Maturing a nanobody against an ArsR/SmtB transcription factor

The surface this binder covers is a mixed one: an acidic loop, greasy patches on nearby helices, a strand edge bearing arginines, and a proline-containing tail. It belongs to a metalloregulator of the ArsR/SmtB family, bacterial repressors that typically let go of DNA when they sense metal. The binder is a nanobody, a single antibody domain that reaches its target mainly through three loops, CDR1, CDR2 and CDR3. Residues are numbered sequentially along each chain shown.

Target sequence: MQLAPTDVFKSLADDTRLRITLLIASADELCVCELTESLQTSQPKISRHLSLLRSTGLLLDRRQGQWVYYRLHPQLPVWVLNILQQTLAANQQWLADDLQRLQAMPRGPLNQPVCN

Starting binder sequence: QVQLVESGGGLVQAGGSLRLSCAASGFLNPGSTMHWYRQAPGKEREWVAAITLLIGYTHYADSVKGRFTISRDNAKNTVYLQMNSLKPEDTAVYYCNVRNWEDEAGPDEYWGQGTQVTVSA

Backbone model:
Amino acid sequence: MQLAPTDVFKSLADDTRLRITLLIASADELCVCELTESLQTSQPKISRHLSLLRSTGLLLDRRQGQWVYYRLHPQLPVWVLNILQQTLAANQQWLADDLQRLQAMPRGPLNQPVCN
Amino acid sequence: QVQLVESGGGLVQAGGSLRLSCAASGFLNPGSTMHWYRQAPGKEREWVAAITLLIGYTHYADSVKGRFTISRDNAKNTVYLQMNSLKPEDTAVYYCNVRNWEDEAGPDEYWGQGTQVTVSA
């Protein structure tokens, strides 16, 4: 997979999209309800940002029943993964409240989110 | 093709410690997350902990927070689960797991064969 650096940085040059991307990078995958709860942001706003992140090639979605899950695209080049890693490592305080809300969400025995 | 092999299980008294290992062979996508699950006799499998392979971010089930620590040794392609302050309720077969994405077609899911942990009162 080849990603133009400008496209990557344009997609990440938004507070909500960067937070979404870093939250997903800290996890295996996240569903839309986890993102809305973590970021305290409406589902329509989250869904619009997810659409842009997917169309840029940063995220991949999968459907399971009525739920849509997002993960980092599995073919992301290492330079993109390294940017996300360094950003998350250096800016944990900036994301701390979002991570705490995510980690406080009720989960089933297989770590599945309890959404509704 | 990925193969996962767990080791380090055994019998331990309550309050004791064990360290489980999960050695991976084959190609793992650096964006993958390694998980530990456990299954007690007569119970459903439950998730225990996870670590993202590249970033090293860790997550824990509430039942093990503060007692278990997941870690990775990059040189050995191995994930560890340090289990402290063990309780009889921690008795289970422990499995490591990864969903490894080689392309967009979907992940291949790999499980180890498991390692038995028995905590006596």
């Amino acid at each position: 997979m080849q990603l133009a650096p400008t496209d990557v940085f344009k997609s990440l040059a938004d507070d909500t999209r960067l937070r979404i991307t870093l939250l997903i990078a800290s996890a295996d995958e996240l569903c839309v309800c986890e993102l809305t709860e973590s970021l305290q942001t409406s589902q329509p706003k989250i869904s619009r940002h997810l659409s842009l992140l997917r169309s840029t090639g940063l995220l991949l979605d999968r459907r399971q029943g009525q739920w849509v899950y997002y993960r980092l695209h599995p073919q992301l080049p290492v330079w993109v993964l390294n940017i996300l890693q360094q950003t998350l490592a250096a800016n944990q305080q900036w994301l701390a409240d979002d991570l705490q809300r995510l980690q406080a969400m009720p989960r089933g025995p297989l770590n599945q989110p309890v959404c509704n | 093709q990925v193969q996962l092999v767990e080791s380090g299980g055994g019998l331990v008294q309550a309050g004791g410690s064990l360290r489980l290992s999960c050695a991976a062979s084959g190609f793992l996508n650096p964006g993958s997350t390694m998980h530990w699950y456990r299954q007690a006799p007569g119970k459903e499998r439950e998730w225990v902990a996870a670590i993202t392979l590249l970033i090293g971010y860790t997550h824990y089930a509430d039942s093990v927070k503060g007692r278990f620590t997941i870690s990775r040794d990059n040189a050995k392609n191995t994930v560890y689960l340090q289990m402290n302050s063990l309780k009889p309720e921690d008795t289970a077969v422990y499995y490591c797991n990864v969903r490894n994405w080689e392309d967009e077609a979907g992940p291949d899911e790999y499980w180890g064969q498991g390692t038995q942990v028995t905590v006596s009162a």

In the starting design, CDR3 places R99 against the target's acidic D28 and E29, with W101 lying on target L60, R71 and P74. CDR2 sets L54 and I55 against the helices, around target L81, A25 and Q85. CDR1 reaches target D28 and P74, and framework residue W47 holds the tail near target P109 and L110. Structures and binding effects alike are computed here; no experiment has measured them. Each design below is compared with the parent, the best design so far.

The first design carries one CDR3 replacement, E102->I. As for E102->I, the binder ends up binding better, by prediction, and becomes the parent. Both side chains only graze target Q75, so the contacts do not explain the gain. Losing a negative charge may help, but that is a guess.

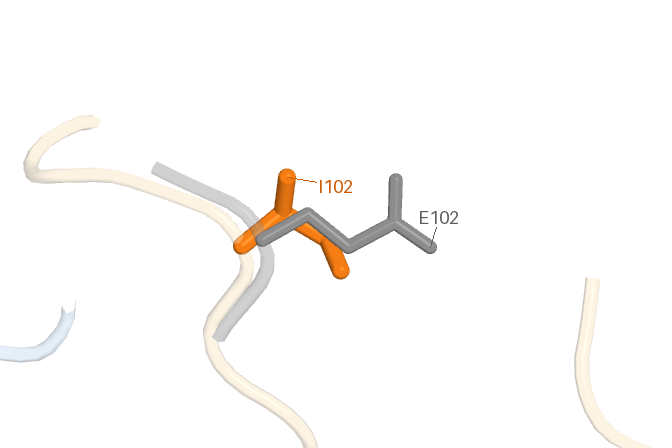
Close-up of E102->I, with the old side chain in gray and the new one in orange; the target's residues would be blue, but none is close enough to be drawn. These views use one predicted model apiece and draw its polar contacts as dashes; the discussion ignores those that don't recur across predictions.

The next design changes CDR2 alone, with I55->V. Carrying I55->V, the binder is predicted to be unchanged in binding relative to the parent, which stays in place. I55 rests on target A25 and Q85; V55 rests on target Q85 and L88. Both side chains are compact and greasy, which probably explains why one can stand in for the other.

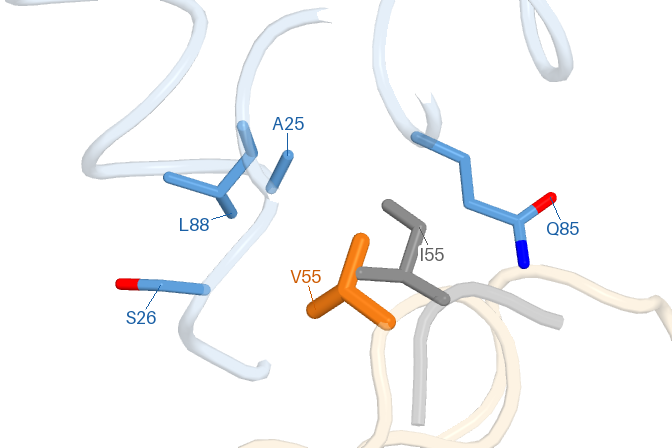
Close-up of I55->V beside target residues A25, S26, Q85 and L88.

Now I55->V returns with three CDR1 replacements, P30->R, G31->L and T33->S. Probably, this set leaves the binder binding the target more tightly, and it is the new parent. R30 hydrogen-bonds to target N82 and Q85, where P30 made only slight contact with the helix. L31 packs against target L72 and P74, and S33 hydrogen-bonds to target D28, which T33 only packed against. Some bonds disappear, including that of H35 to target D28. The likely reason for the gain is that CDR1 now offers longer side chains to the target, though the share of each replacement is unknown.

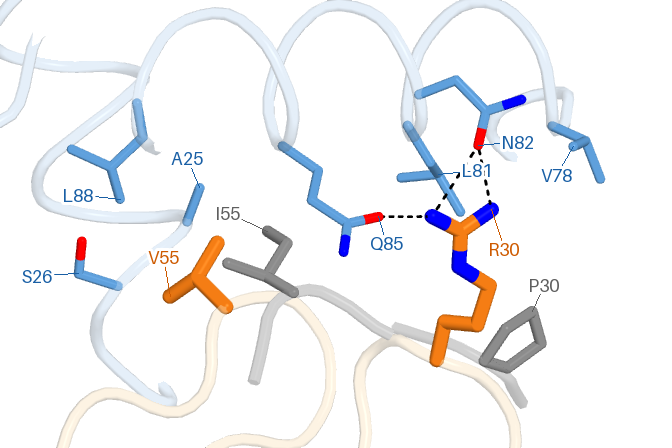
Close-up of I55->V and P30->R beside target residues A25, S26, V78, L81, N82, Q85 and L88.

The fourth design combines S33->H in CDR1, V55->Q in CDR2, and R99->Y and D103->M in CDR3. This variant binds the target far worse, probably, so the parent is kept. The model finds no dependable placement for it, and its new contacts cannot be read. In the parent, R99 forms salt bridges with target D28 and E29; tyrosine has no positive charge to offer them, which may be part of the trouble.

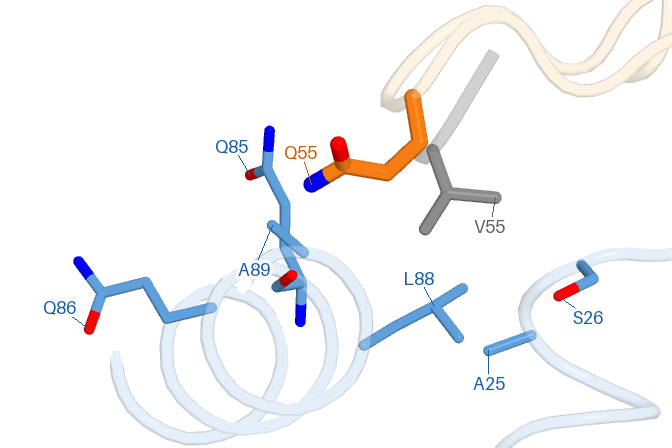
Close-up of V55->Q, the variant laid onto the earlier design's pose, beside target residues A25, S26, Q85, Q86, L88 and A89.

A single CDR1 replacement follows, L31->P. By the model's reckoning, the L31->P variant is a much weaker binder than the parent, which remains. L31 packs on target L72 and P74, while P31 has no lasting contact. The whole pose shifts, and R30 loses its hydrogen bonds to target N82 and Q85. Proline's smaller side chain probably cannot fill leucine's place. With nothing else changed, the loss belongs to this replacement.

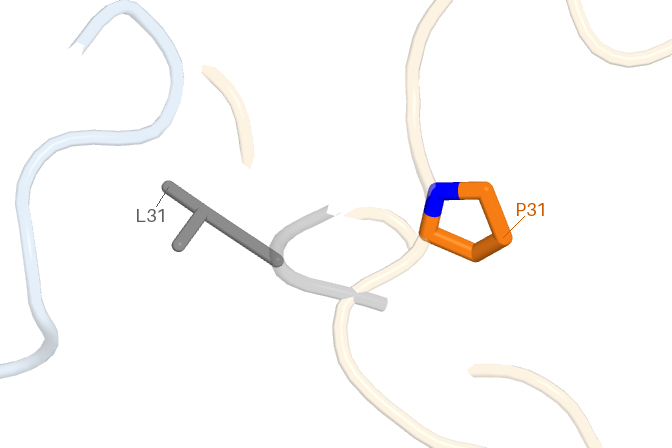
Close-up of L31->P, the old binder laid onto the new pose, with no target residue close enough to be drawn.

The sixth design has L54->P, V55->A and T58->I in CDR2, and E104->D in CDR3. As for this set, the binder ends up binding far worse, by prediction, and the parent stands. No reliable pose emerges. In the parent, L54 packs on target L81 and V55 on target S26 and L88, while E104 hydrogen-bonds to target H73. Three of the four new side chains are smaller, which may leave these contacts short, but the replacements cannot be separated.

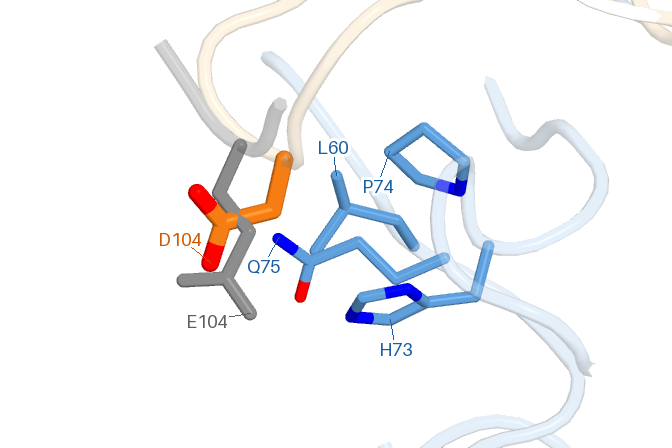
Close-up of E104->D, the variant laid onto the earlier design's pose, beside target residues L60, H73, P74 and Q75.

The seventh design carries L28->I, N29->S and S32->G in CDR1, with I102->A in CDR3. Carrying these, the binder is predicted to be unchanged in binding relative to the parent, which is retained. The old side chains touch the target lightly or not at all, and so do the new ones. R99 loses its salt bridge with target D28, yet the prediction hardly moves. Changes of size probably matter little at such marginal positions.

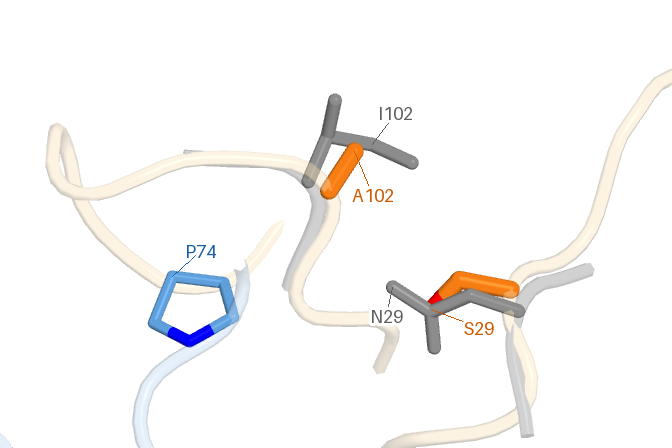
Close-up of I102->A and N29->S beside target residue P74.

The eighth design keeps L28->I and N29->S from that set and adds Y57->G in CDR2. Probably, this combination leaves the binder binding the target more tightly, and it takes over as parent. Y57 packs on target S26, L99 and Q103 and hydrogen-bonds to Q103; G57 gives up nearly all of that. In exchange, T52 hydrogen-bonds to the backbone of target A25, H59 to that of target S26, and V55 packs on target A25. Perhaps the smaller residue lets its neighbors settle closer, though no design tests Y57->G alone.

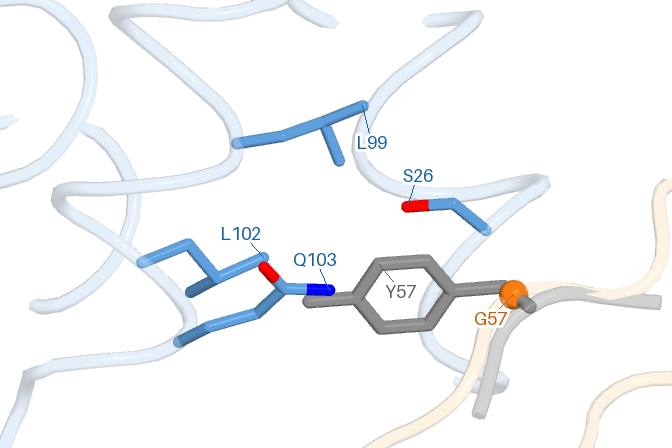
Close-up of Y57->G beside target residues S26, L99, L102 and Q103.

The ninth design has S33->G in CDR1, with T52->V and H59->R in CDR2. This variant binds the target worse, probably, and the parent is unchanged. R59 finds new partners, a salt bridge with target E34 and a hydrogen bond to the backbone of target L102, but it also sits near the like charge of target R107. G33 loses the hydrogen bond to target D28. V52 loses those to the backbones of target A25 and S26, as expected when a nonpolar side chain replaces a polar one.

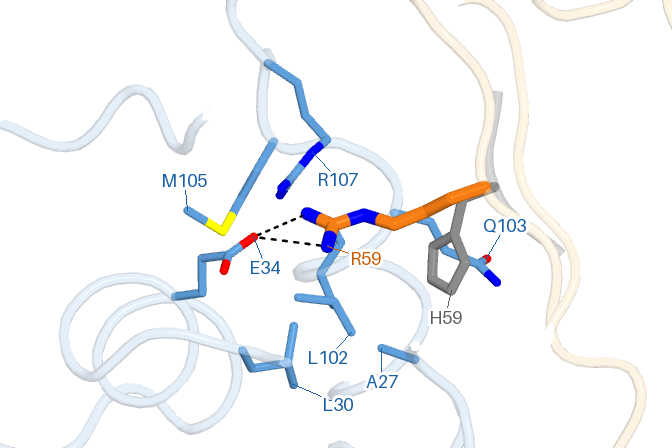
Close-up of H59->R beside target residues A27, L30, E34, L102, Q103, M105 and R107.

The tenth design combines S33->R in CDR1 with L54->E and V55->E in CDR2. By the model's reckoning, this variant is a far weaker binder than the parent, which carries on. It has no trustworthy pose. In the parent, L54 lies on target L81, and V55 on target A25, S26 and L88. Charged glutamates are probably a poor match for such greasy surroundings, though S33->R may contribute too.

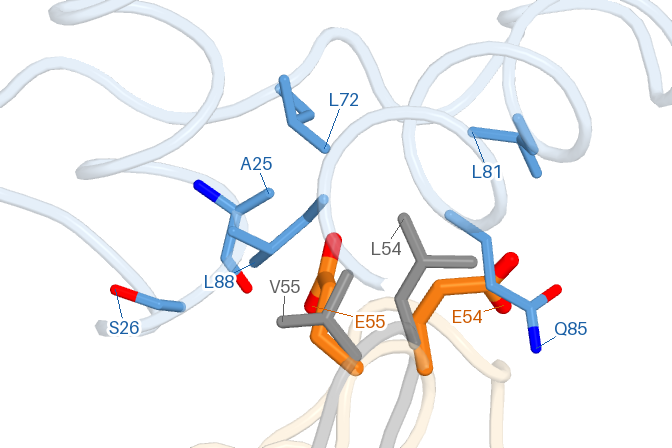
Close-up of V55->E and L54->E, the variant laid onto the earlier design's pose, beside target residues A25, S26, L72, L81, Q85 and L88.

The eleventh design carries L31->Q and S33->H in CDR1 and G57->T in CDR2. As for this set, the binder ends up binding worse, by prediction, and the parent holds. Q31 hydrogen-bonds to the backbones of target H73 and P74 but no longer packs on target L72. H33 bonds to the backbones of target A27 and D28, and T57 packs on target S26 and L99. Meanwhile T52 loses its bonds to the backbones of target A25 and S26. Polar glutamine may suit the greasy spot less well than leucine, but the new contacts alone would not foretell the result.

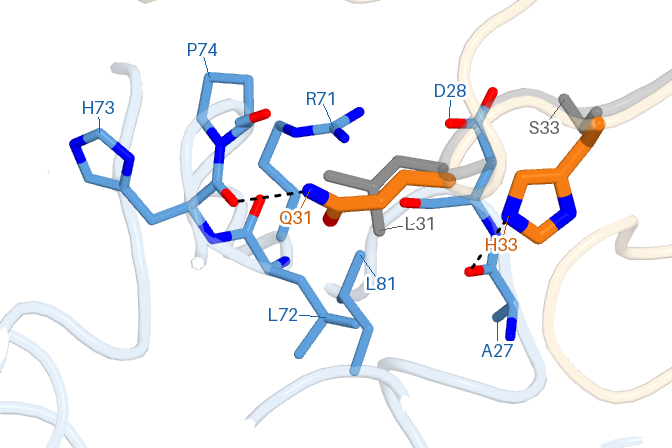
Close-up of L31->Q and S33->H beside target residues A27, D28, R71, L72, H73, P74 and L81.

The twelfth design has S32->G in CDR1, G57->R in CDR2 and W101->S in CDR3. Carrying these, the binder is predicted to be badly impaired in binding relative to the parent, which stays. W101 hydrogen-bonds to target D28 and packs on target D28, E29, R62 and R71; S101 has no steady contact. R57 gains packing on target S26 and L99, while L54 loses target L81. Serine is probably too small to cover what tryptophan covers.

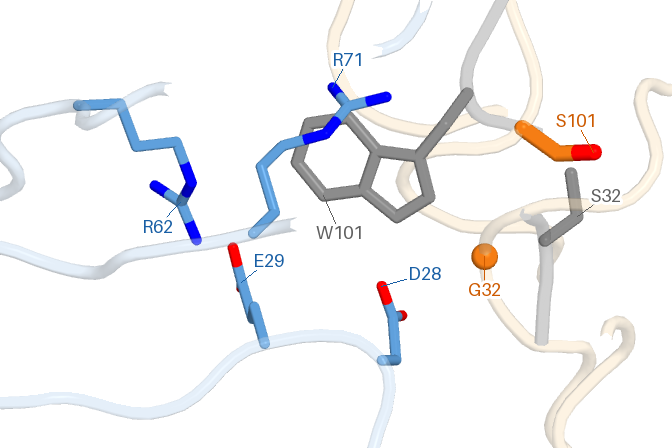
Close-up of W101->S and S32->G beside target residues D28, E29, R62 and R71.

The thirteenth design makes one CDR3 replacement, W101->I. Probably, W101->I leaves the binder binding the target far less tightly, and the parent is kept. The model gives no pose firm enough to show what I101 touches. Isoleucine is greasy but smaller, and it has neither an aromatic ring nor a side chain able to hydrogen-bond to target D28, a likely reason for the loss.

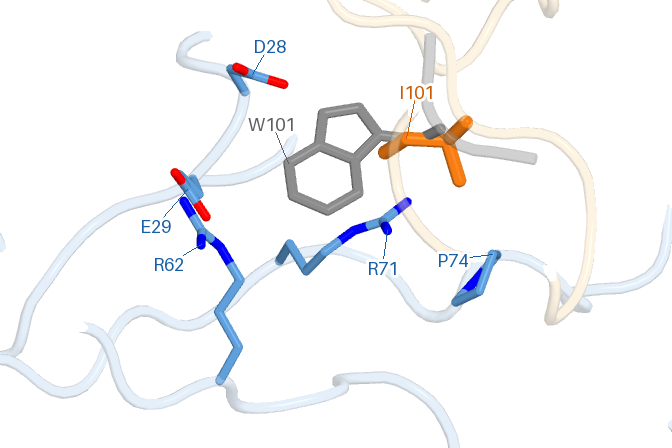
Close-up of W101->I, the variant laid onto the earlier design's pose, beside target residues D28, E29, R62, R71 and P74.

The fourteenth design joins T58->G in CDR2 with R99->Y, D103->H and E104->A in CDR3. This variant binds the target far worse, probably, leaving the parent as it was. Again the placement is too uncertain to read. E104 in the parent hydrogen-bonds to target H73 and packs on target L60 and H73. Alanine is too small and nonpolar to do the same, but R99's salt bridges are at stake as well.

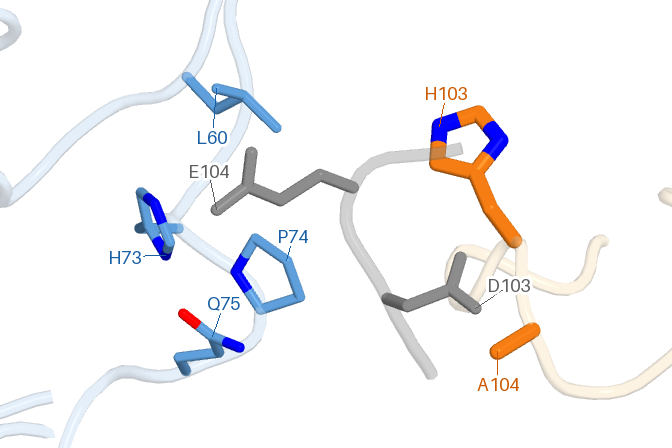
Close-up of E104->A and D103->H, the variant laid onto the earlier design's pose, beside target residues L60, H73, P74 and Q75.

The fifteenth design has R30->Q in CDR1, T52->S in CDR2, and R99->S and E104->H in CDR3. By the model's reckoning, this variant is a much weaker binder than the parent, which remains. No confident contacts can be assigned. S99 carries no charge to pair with target D28 and E29, a plausible cause among several.

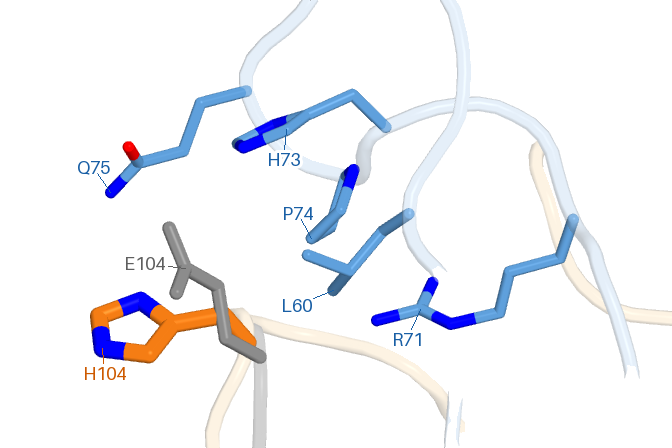
Close-up of E104->H beside target residues L60, R71, H73, P74 and Q75.

The sixteenth design carries L31->A in CDR1, T52->H in CDR2, and W101->E and D103->F in CDR3. As for this set, the binder ends up binding far worse, by prediction, and the parent is not replaced. Its pose, too, is unreliable. E101 would bring a negative charge to the place where W101 meets target D28 and E29, so repulsion may contribute.

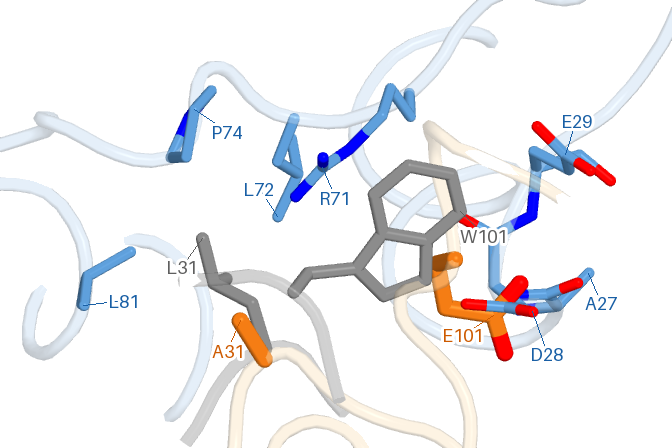
Close-up of L31->A and W101->E, the variant laid onto the earlier design's pose, beside target residues A27, D28, E29, R71, L72, P74 and L81.

The overall best is therefore the eighth design, predicted to bind far better than the starting one. It carries L28->I, N29->S, P30->R, G31->L, T33->S, I55->V, Y57->G and E102->I.

Final binder sequence: QVQLVESGGGLVQAGGSLRLSCAASGFISRLSSMHWYRQAPGKEREWVAAITLLVGGTHYADSVKGRFTISRDNAKNTVYLQMNSLKPEDTAVYYCNVRNWIDEAGPDEYWGQGTQVTVSA

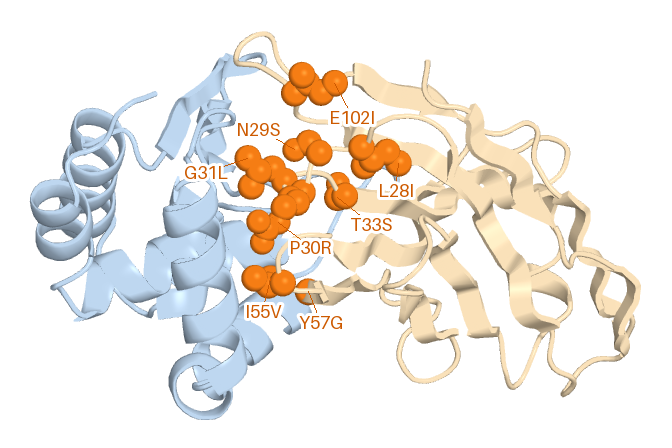
The whole final complex, with the target in pale blue, the binder in pale orange, and the side chains that differ from the start as orange spheres.

What does this target want from a binder? The predictions favor a large aromatic at 101, over target D28, E29, R62 and R71; W101->I fails alone, and serine and glutamate fail in company. They favor leucine at 31, against target L72, P74 and L81: proline fails alone, and glutamine and alanine appear only in losing sets. At 99, arginine suits the acidic pair D28 and E29, and both sets that remove its charge do far worse.

Other lessons are less certain, because the replacements came together. Small, polar S33 suits target D28, and T52 suits the backbones of target A25 and S26. Greasy side chains fit at 54 and 55, where valine and isoleucine are interchangeable at 55. R30 serves target N82 and Q85, and E104 serves target H73. Glycine at 57 belongs to the best design, while threonine and arginine there appear only in losing sets. At 102, removing the glutamate helps. What to avoid, on these predictions, is shrinking W101, putting proline at 31 and, more tentatively, placing charge at 54 and 55 or giving up the charge of R99.